# A nanobody against bacterial IMP dehydrogenase, edit by edit

Target, bacterial inosine-5'-monophosphate dehydrogenase: MKVADLMQTKLTTVDPEAPVAEAVQALAESHISALPVVDGRGRLVGVISTTDILTAAAETEDAGARERLFADTMVKEIMTPKPLTIAPDAEVKEAAQQMLYAEVHRLFVEEGGQLVGVISQSDIVRAVALAKI

Starting nanobody: EVQLVESGGGVVQPGGSLRLSCAASGFAISKYSMYWYRQAAGIERELIASILRNGGTNYVDSVKGRFTISRDNSENTMYLQMNSLRAEDTGLYYCATYQLINGHLRRVWGQGTLVTVSS

Backbone model:
Amino acid sequence: MKVADLMQTKLTTVDPEAPVAEAVQALAESHISALPVVDGRGRLVGVISTTDILTAAAETEDAGARERLFADTMVKEIMTPKPLTIAPDAEVKEAAQQMLYAEVHRLFVEEGGQLVGVISQSDIVRAVALAKI
Amino acid sequence: EVQLVESGGGVVQPGGSLRLSCAASGFAISKYSMYWYRQAAGIERELIASILRNGGTNYVDSVKGRFTISRDNSENTMYLQMNSLRAEDTGLYYCATYQLINGHLRRVWGQGTLVTVSS
């Protein structure tokens, strides 16, 4: 079973220069917990997660500072840079091992320097539940 | 088909006022955060004001207290009221919003309106 067999390929991505408010809206509307941050050349440069946003918001002093965080701060300023990646032809067991060792819930799938998908713990659990693996 | 068209720029003396408009088409401004940027000569565009979907407004320090962002959802138009204008407010003023295009959130710009503050 290859990563490509289980990965999600319909991705929502965001510019590194986008305001944080735009990432918040996209996370909420897509019912997801993290967005890949992709530059103008299609390269994965980071990930912005609900945890990143909550951590930044928790460091603000008041409601005005939280509004400025959402409106004025760029995604690249609070994102996690250099997210973990895996190849689409890697084995699903390798993806599971990487998630376990790195304590992450997902890996981004890159091929030829381009983001092509995401594989999560939920994707693997679903495959087990459906007796695919 | 998403378009933003700025208007209301012109020449004004220091201490004067102008009201800029950003007419939107192809989407309802009530459902999107909207932004004003300005570009002085030799400088990159800078965000100066925003109005979020929930109506919350934000300003950079250099315009706070002098500029007011607002919108009229029935006319699908955003405004920037600029009071107490200074020479350093001279520049091109752009409105912007973000749209999801082929799975990627990207900024859509208007064409800009020129504001000149000179004695």
């Amino acid at each position: 079973m290859k990563v490509a067999d289980l990965m999600q390929t319909k991705l929502t991505t965001v510019d590194p220069e986008a305001p944080v408010a735009e990432a918040v809206q996209a996370l909420a509307e897509s019912h997801i917990s993290a967005l890949p941050v992709v530059d103008g050349r299609g390269r994965l440069v980071g990930v912005i997660s609900t945890t990143d946003i909550l951590t930044a918001a928790a460091e603000t002093e008041d409601a005005g500072a939280r509004e400025r965080l959402f409106a004025d701060t760029m995604v690249k300023e609070i994102m996690t840079p250099k997210p973990l990646t895996i190849a689409p032809d890697a084995e699903v067991k390798e993806a599971a091992q990487q998630m376990l060792y790195a304590e992450v819930h997902r890996l981004f799938v890159e091929e030829g320097g381009q983001l092509v998908g995401v594989i999560s713990q939920s994707d693997i659990v679903r495959a087990v539940a459906l007796a695919k693996i | 088909e998403v378009q933003l068209v700025e208007s209301g720029g012109g020449v004004v003396q220091p201490g004067g006022s102008l009201r800029l408009s950003c007419a939107a088409s192809g989407f309802a401004i009530s459902k999107y955060s909207m932004y004003w940027y300005r570009q002085a000569a030799g400088i990159e565009r800078e965000l100066i004001a925003s109005i979020l979907r929930n109506g919350g407004t934000n300003y950079v320090d250099s315009v706070k207290g002098r500029f007011t962002i607002s919108r009229d959802n029935s006319e699908n138009t955003m405004y920037l009221q600029m009071n107490s204008l200074r020479a350093e407010d001279t520049g091109l003023y752009y409105c912007a919003t973000y749209q999801l295009i082929n799975g990627h959130l990207r900024r859509v710009w208007g064409q800009g309106t020129l504001v000149t503050v000179s004695s």

The site spans a target loop around T13 to P19, the helix carrying E22 and Q25, and another helix around E67 and A71. The binder's CDR3 runs along the loop, CDR1 faces target P19 and E22, and CDR2 reaches both helices. Numbering is sequential along each chain and follows no antibody scheme.

All structures and binding effects here are computed, not measured, and may be mistaken. Each design edits the parent, meaning the best binder so far.

## I101→S + H104→R

Problem: In CDR3, I101 has no steady target contact, while H104 lies against target T13, V14 and D15 and hydrogen-bonds to T13 and D15. What does I101→S + H104→R do to predicted affinity?

Solution: It lowers it, and the parent stays. The binder cannot be placed reliably on the target. Losing the histidine's contacts is a plausible cause, though this design cannot separate the edits.

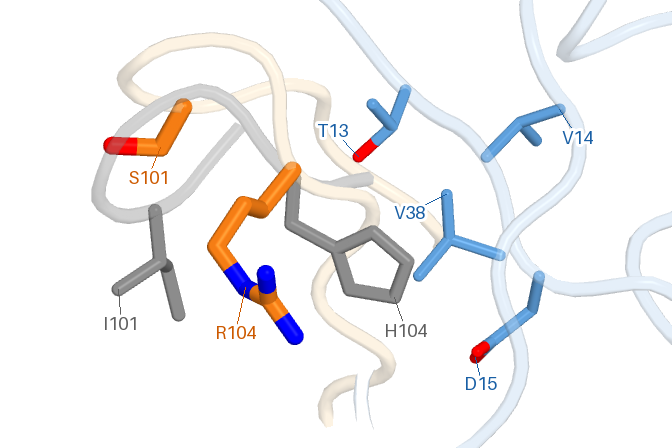
H104→R + I101→S laid onto the parent's pose near target T13, V14, D15 and V38, with old side chains gray, new ones orange and target residues blue. The close-ups each come from a single predicted structure, whose polar contacts are dashed; a bond that most other predictions lack is treated as absent in the text.

## L105→W

Problem: L105 in CDR3 rests on target V14 and E22, and its backbone hydrogen-bonds to that of T13. With L105→W, would the binder be expected to hold on more firmly?

Solution: No, far less firmly, so leucine remains. No dependable binding pose emerges. Tryptophan's rigid double ring may be too large for the space between the target's loop and helix.

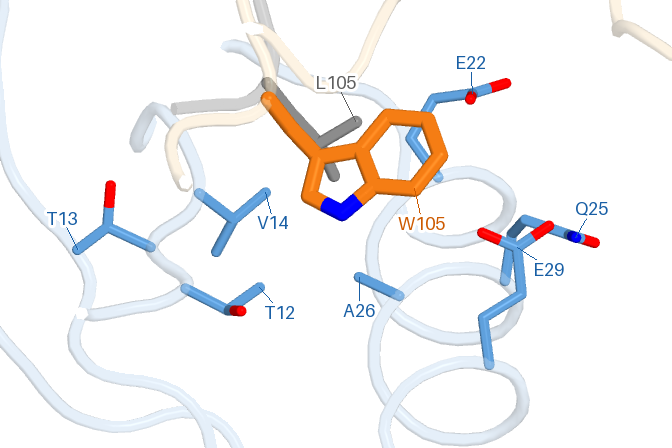
L105→W beside target T13, V14, E22 and A26.

## S33→Y

Problem: S33 in CDR1 only grazes target E22. If S33→Y were made, would predicted binding suffer?

Solution: Yes, it would suffer, and the edit is dropped. The modelled complex is uncertain, so there are no new contacts to interpret. A tyrosine ring may crowd a spot where serine fits easily.

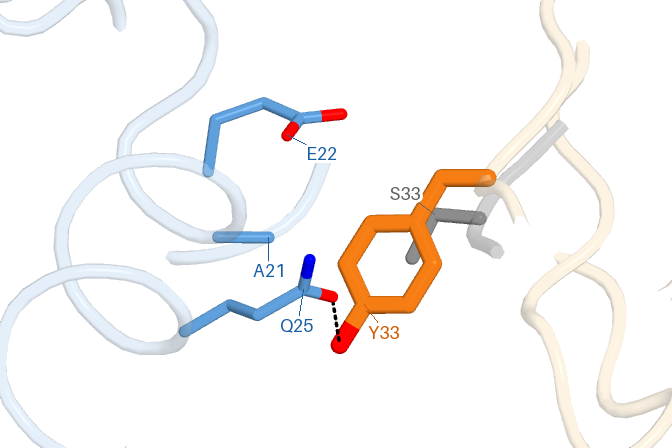
S33→Y near target A21, E22 and Q25.

## Y35→F + L105→Y

Problem: Y35 in CDR1 sits against target P19 and hydrogen-bonds to E22. Binder L105 touches target V14 and E22 and pairs with the T13 backbone. What happens to binding with Y35→F + L105→Y?

Solution: Binding is predicted to deteriorate sharply, and neither edit is kept. The binder finds no convincing placement. Phenylalanine lacks the hydroxyl that bonds to target E22, and tyrosine puts another large ring at 105. Either could be responsible.

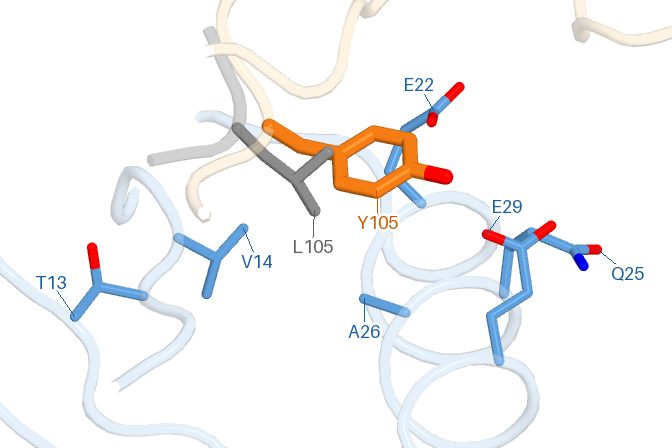
L105→Y laid onto the parent's pose near target V14, E22, Q25 and A26.

## S33→N

Problem: The binder's short S33 makes only faint contact with target E22. Does S33→N leave predicted binding better or worse than the parent's?

Solution: Better, and this design becomes the parent. N33 hydrogen-bonds to target E22 and Q25. Asparagine reaches farther than serine and can both donate and accept hydrogen bonds, which probably suits this polar helix face without tyrosine's bulk.

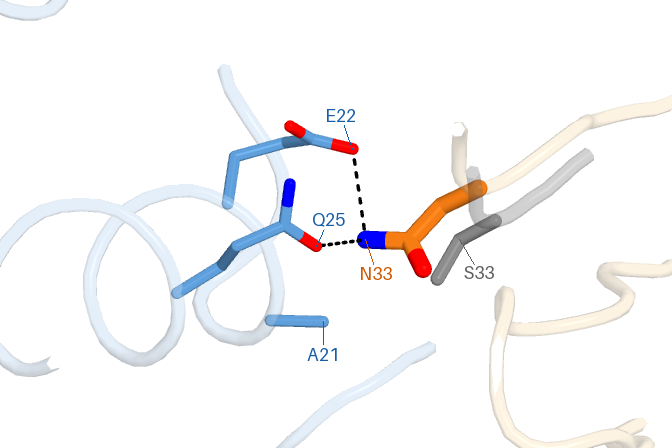
S33→N near target A21, E22 and Q25.

## H104→M

Problem: Binder H104 hydrogen-bonds to target T13 and lies along T13, V14 and D15. Which direction does predicted affinity move with H104→M?

Solution: Downward, so histidine stays. M104 merely brushes target T13, and a salt bridge gained between binder R107 and target E17 does not make up the difference. Flexible methionine probably cannot replace a flat ring with hydrogen-bonding nitrogens.

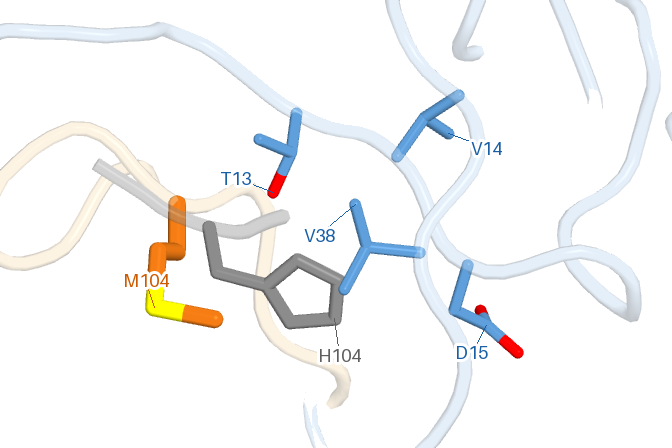
H104→M beside target T13, V14, D15 and V38.

## Y35→T + G103→T

Problem: Binder Y35 contacts target P19 and E22 and hydrogen-bonds to E22. G103 in CDR3 bonds backbone to backbone with target T13. What does Y35→T + G103→T do to predicted affinity?

Solution: It lowers it greatly, and both edits are discarded. No trustworthy pose results. Threonine may be too short at 35, or it may restrict a backbone shape that glycine allows at 103.

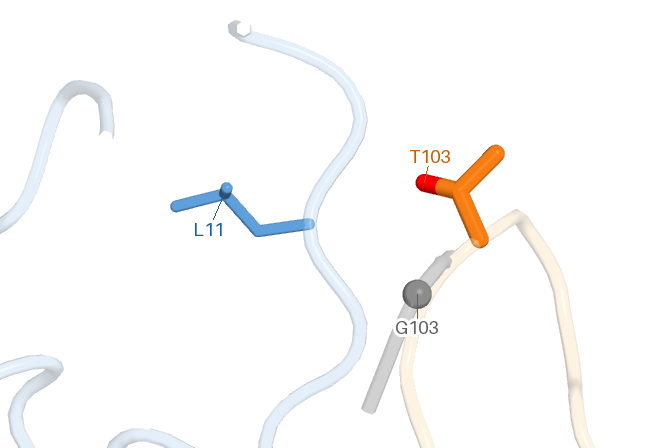
G103→T laid onto the parent's pose near target L11.

## Y98→F + H104→V

Problem: Y98 in CDR3 covers target A18, P19 and E22. Binder H104 lines target T13 to D15, hydrogen-bonding to T13. With Y98→F + H104→V, would the modelled hold be firmer?

Solution: No, much less firm, and the parent stands. The binder's position becomes uncertain. The edits remove a hydroxyl at 98 and a polar ring at 104. The methionine result makes the latter loss a suspect, without settling the matter.

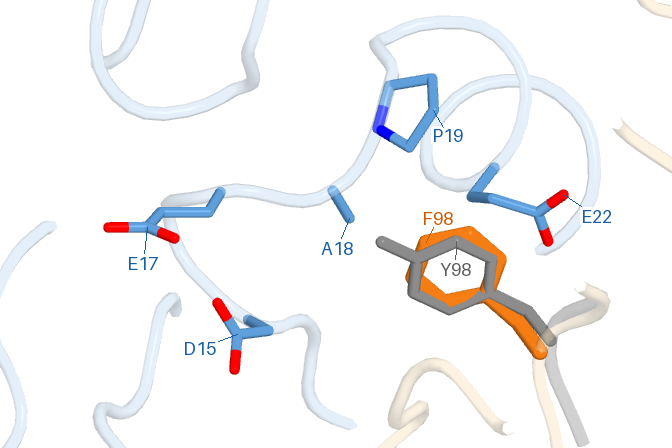
Y98→F beside target D15, E17, A18, P19 and E22.

## S50→T + R107→Q

Problem: S50 in CDR2 lightly touches target A71, and R107 in CDR3 just reaches target E17 in this parent. If S50→T + R107→Q were made, would predicted binding suffer?

Solution: Yes, severely, so neither is retained. T50 nestles against target A71 and hydrogen-bonds to its backbone, while Q107 has no lasting contact. These contacts do not explain so large a drop. Removing a positive charge near the acidic target loop may contribute.

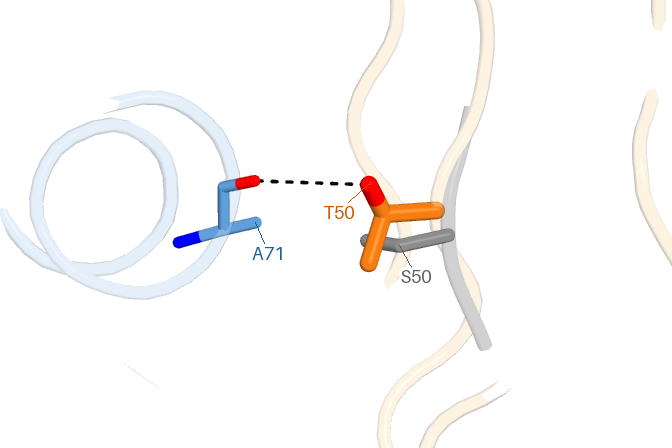
S50→T next to target A71.

## H104→V

Problem: Binder H104 spans target T13, V14 and D15, with a hydrogen bond to T13. What happens to binding when the binder carries H104→V alone?

Solution: Predicted binding deteriorates steeply, and the parent is unchanged. V104 scarcely meets target T13, although binder R107 gains a salt bridge to target E17. Valine seems too short and nonpolar for this position. Since this edit causes a large loss by itself, the effect of Y98→F stays unknown.

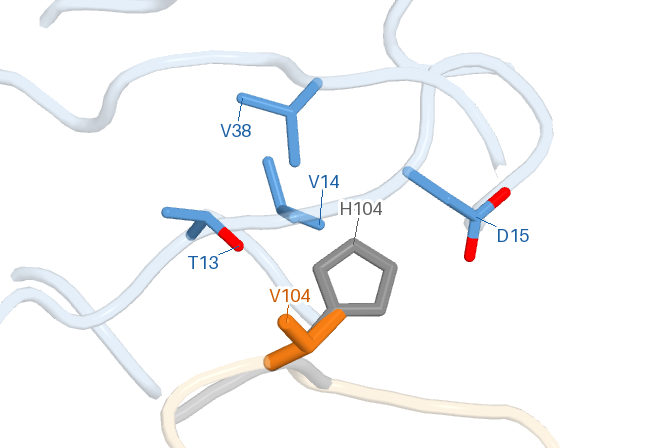
H104→V beside target T13, V14, D15 and V38.

## L105→F

Problem: Binder L105 now leans on target V14 and shares a backbone hydrogen bond with T13. Does L105→F leave predicted binding better or worse?

Solution: Worse, and the edit is set aside. F105 keeps the backbone bond but rests on target T12 and A26 instead of V14. Together with the tryptophan result, this suggests that aromatic rings fit poorly against target V14.

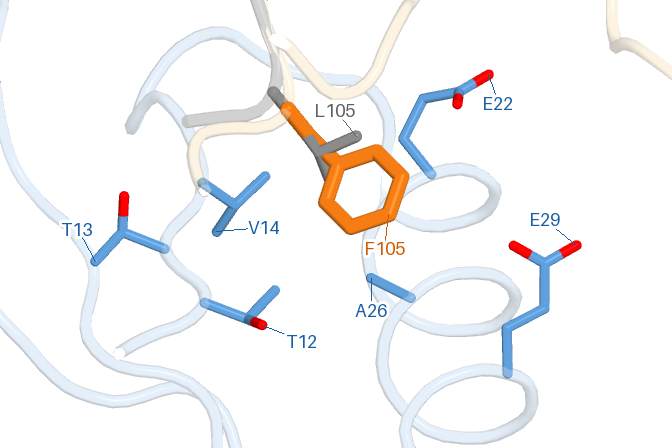
L105→F among target T12, T13, V14 and A26.

## N58→Y

Problem: N58 in CDR2 sits against target A71. Which direction does predicted affinity move with N58→Y?

Solution: Upward, and Y58 joins N33 in the parent. The tyrosine lies across target E67, R68, A71 and D72. Its broad ring probably buries more of this helix, where even charged residues offer carbon-rich stems to pack against.

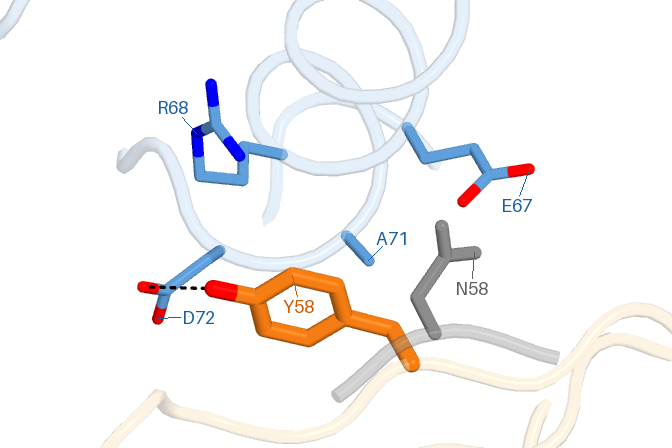
N58→Y beside target E67, R68, A71 and D72.

## H104→R

Problem: In this parent, H104 hydrogen-bonds to target T13 and D15 and fits against T13, V14, D15 and V38. What does H104→R alone do to predicted affinity?

Solution: It lowers it greatly, so H104 is retained. R104 trades all those contacts for a hydrogen bond to the backbone of target D39. Arginine appears to overshoot the histidine's niche, however attractive a positive charge near target D15 might look.

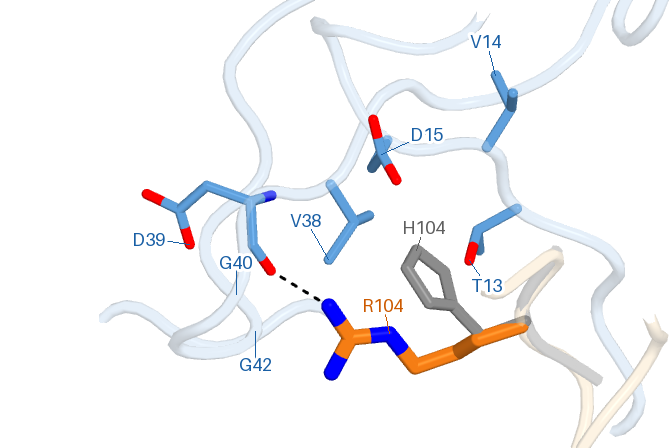
H104→R near target T13, V14, D15, V38 and D39.

## L105→I

Problem: Binder L105 meets target V14 with its side chain and T13 with its backbone. With L105→I, would the binder be expected to hold on more firmly?

Solution: Yes, more firmly, and I105 is carried forward. It touches target T12 and V14 and forms backbone hydrogen bonds with both T13 and D15. Isoleucine branches close to the backbone and favors an extended chain, which may align CDR3 with the target loop while preserving hydrophobic contact.

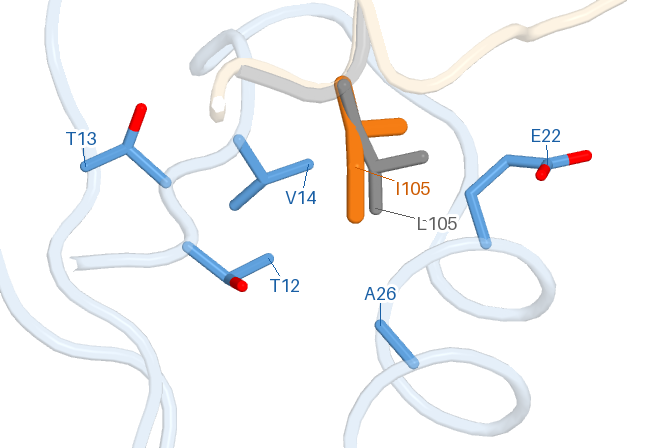
L105→I among target T12, T13, V14, E22 and A26.

## S50→L + R106→H

Problem: Binder S50 skims target A71, and R106 in CDR3 has only marginal contact with target D15. If S50→L + R106→H were made, would predicted binding suffer?

Solution: Yes, and the parent stays. L50 settles against target A71, while H106 makes no consistent contact. The cause is unclear. As with S50→T + R107→Q, a larger residue at 50 comes with the loss of an arginine, and either might carry the cost.

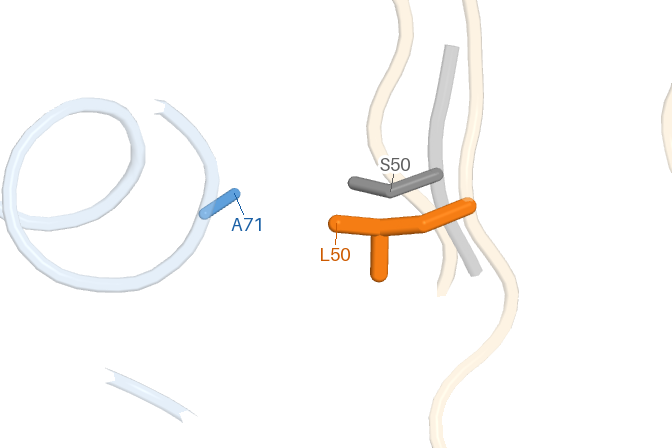
S50→L next to target A71.

## R53→P + Y98→W

Problem: R53 in CDR2 rests on target Q25 and forms a salt bridge with E29. Binder Y98 covers target A18, P19 and E22. What happens to binding with R53→P + Y98→W?

Solution: Binding is predicted to improve, and both edits enter the parent. W98 keeps the tyrosine's contacts and extends to target D15 and E17. P53 has no stable target contact, while binder N33 gains packing against target E22. The larger ring may outweigh the lost salt bridge, or proline may usefully stiffen CDR2. Neither edit can be credited alone.

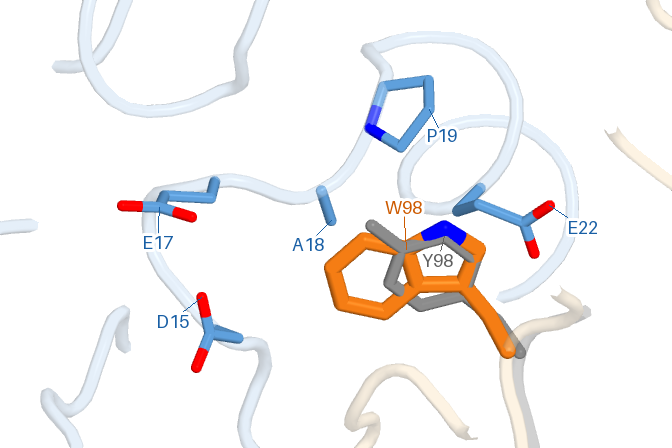
Y98→W beside target D15, E17, A18, P19 and E22.

## I105→T

Problem: Binder I105 touches target T12 and V14 and pairs with the backbone of T13 and D15. Does I105→T leave predicted binding better or worse?

Solution: Far worse, so isoleucine stays. T105 still contacts target V14 and hydrogen-bonds to the D15 backbone, but loses T12 and the pairing with T13. Binder H104 also loses its packing against target V14, D15 and V38. Threonine branches like isoleucine but is smaller and polar, so hydrophobic bulk probably helps seat this stretch of CDR3.

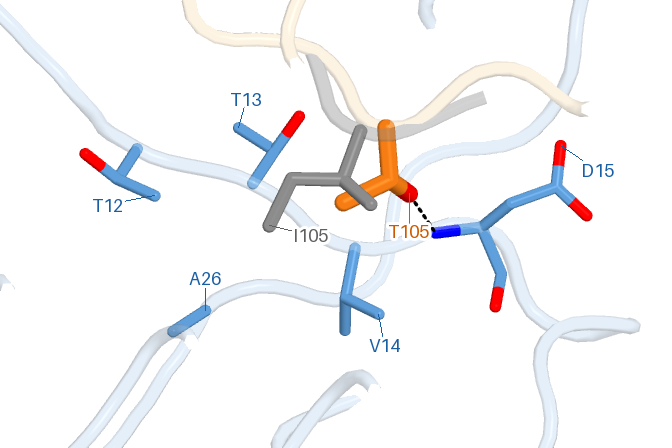
I105→T among target T12, T13, V14, D15 and A26.

## Y58→V

Problem: Binder Y58 stretches over target E67, R68, A71 and D72. Which direction does predicted affinity move with Y58→V?

Solution: Sharply downward, and tyrosine is kept. V58 reaches only target A71, much as asparagine does. This helix appears to reward broad coverage, which a small hydrophobic side chain cannot supply.

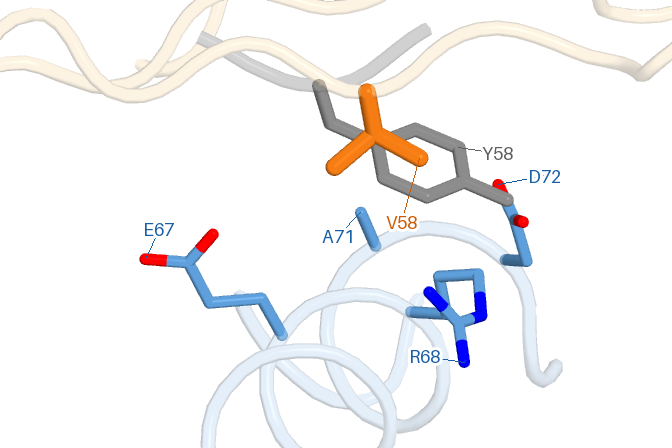
Y58→V beside target E67, R68, A71 and D72.

## What the target wants from a binder

The best design carries S33→N + R53→P + N58→Y + Y98→W + L105→I. It is predicted to bind far better than the starting nanobody, and its interface is modelled with confidence.

Its sequence: EVQLVESGGGVVQPGGSLRLSCAASGFAISKYNMYWYRQAAGIERELIASILPNGGTYYVDSVKGRFTISRDNSENTMYLQMNSLRAEDTGLYYCATWQLINGHIRRVWGQGTLVTVSS

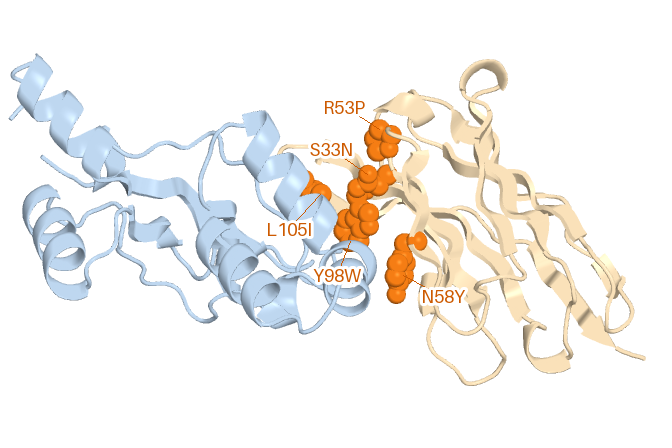
The whole final complex, with the target pale blue, the binder pale orange and side chains that differ from the start as orange spheres.

The predictions favor a CDR3 that pairs its backbone with target T13 and D15 through binder positions 103 and 105. At 104 they prefer histidine, a compact polar ring that both packs and hydrogen-bonds, over methionine, valine or arginine. At 105 they prefer branched, hydrophobic isoleucine against target T12 and V14.

Around target P19 and E22, the favored binder has a small hydrogen-bonding amide at 33, tyrosine at 35 and a broad aromatic ring at 98, although the evidence for 35 and 98 comes only from paired edits. Tyrosine at 58 covers the target helix from E67 to D72, and binder R107 offers a positive charge to target E17.

The predictions argue against aromatic rings at 33 or 105, a small polar residue at 105, a small side chain at 58, and replacing H104. They also disfavor enlarging S50 while removing a CDR3 arginine.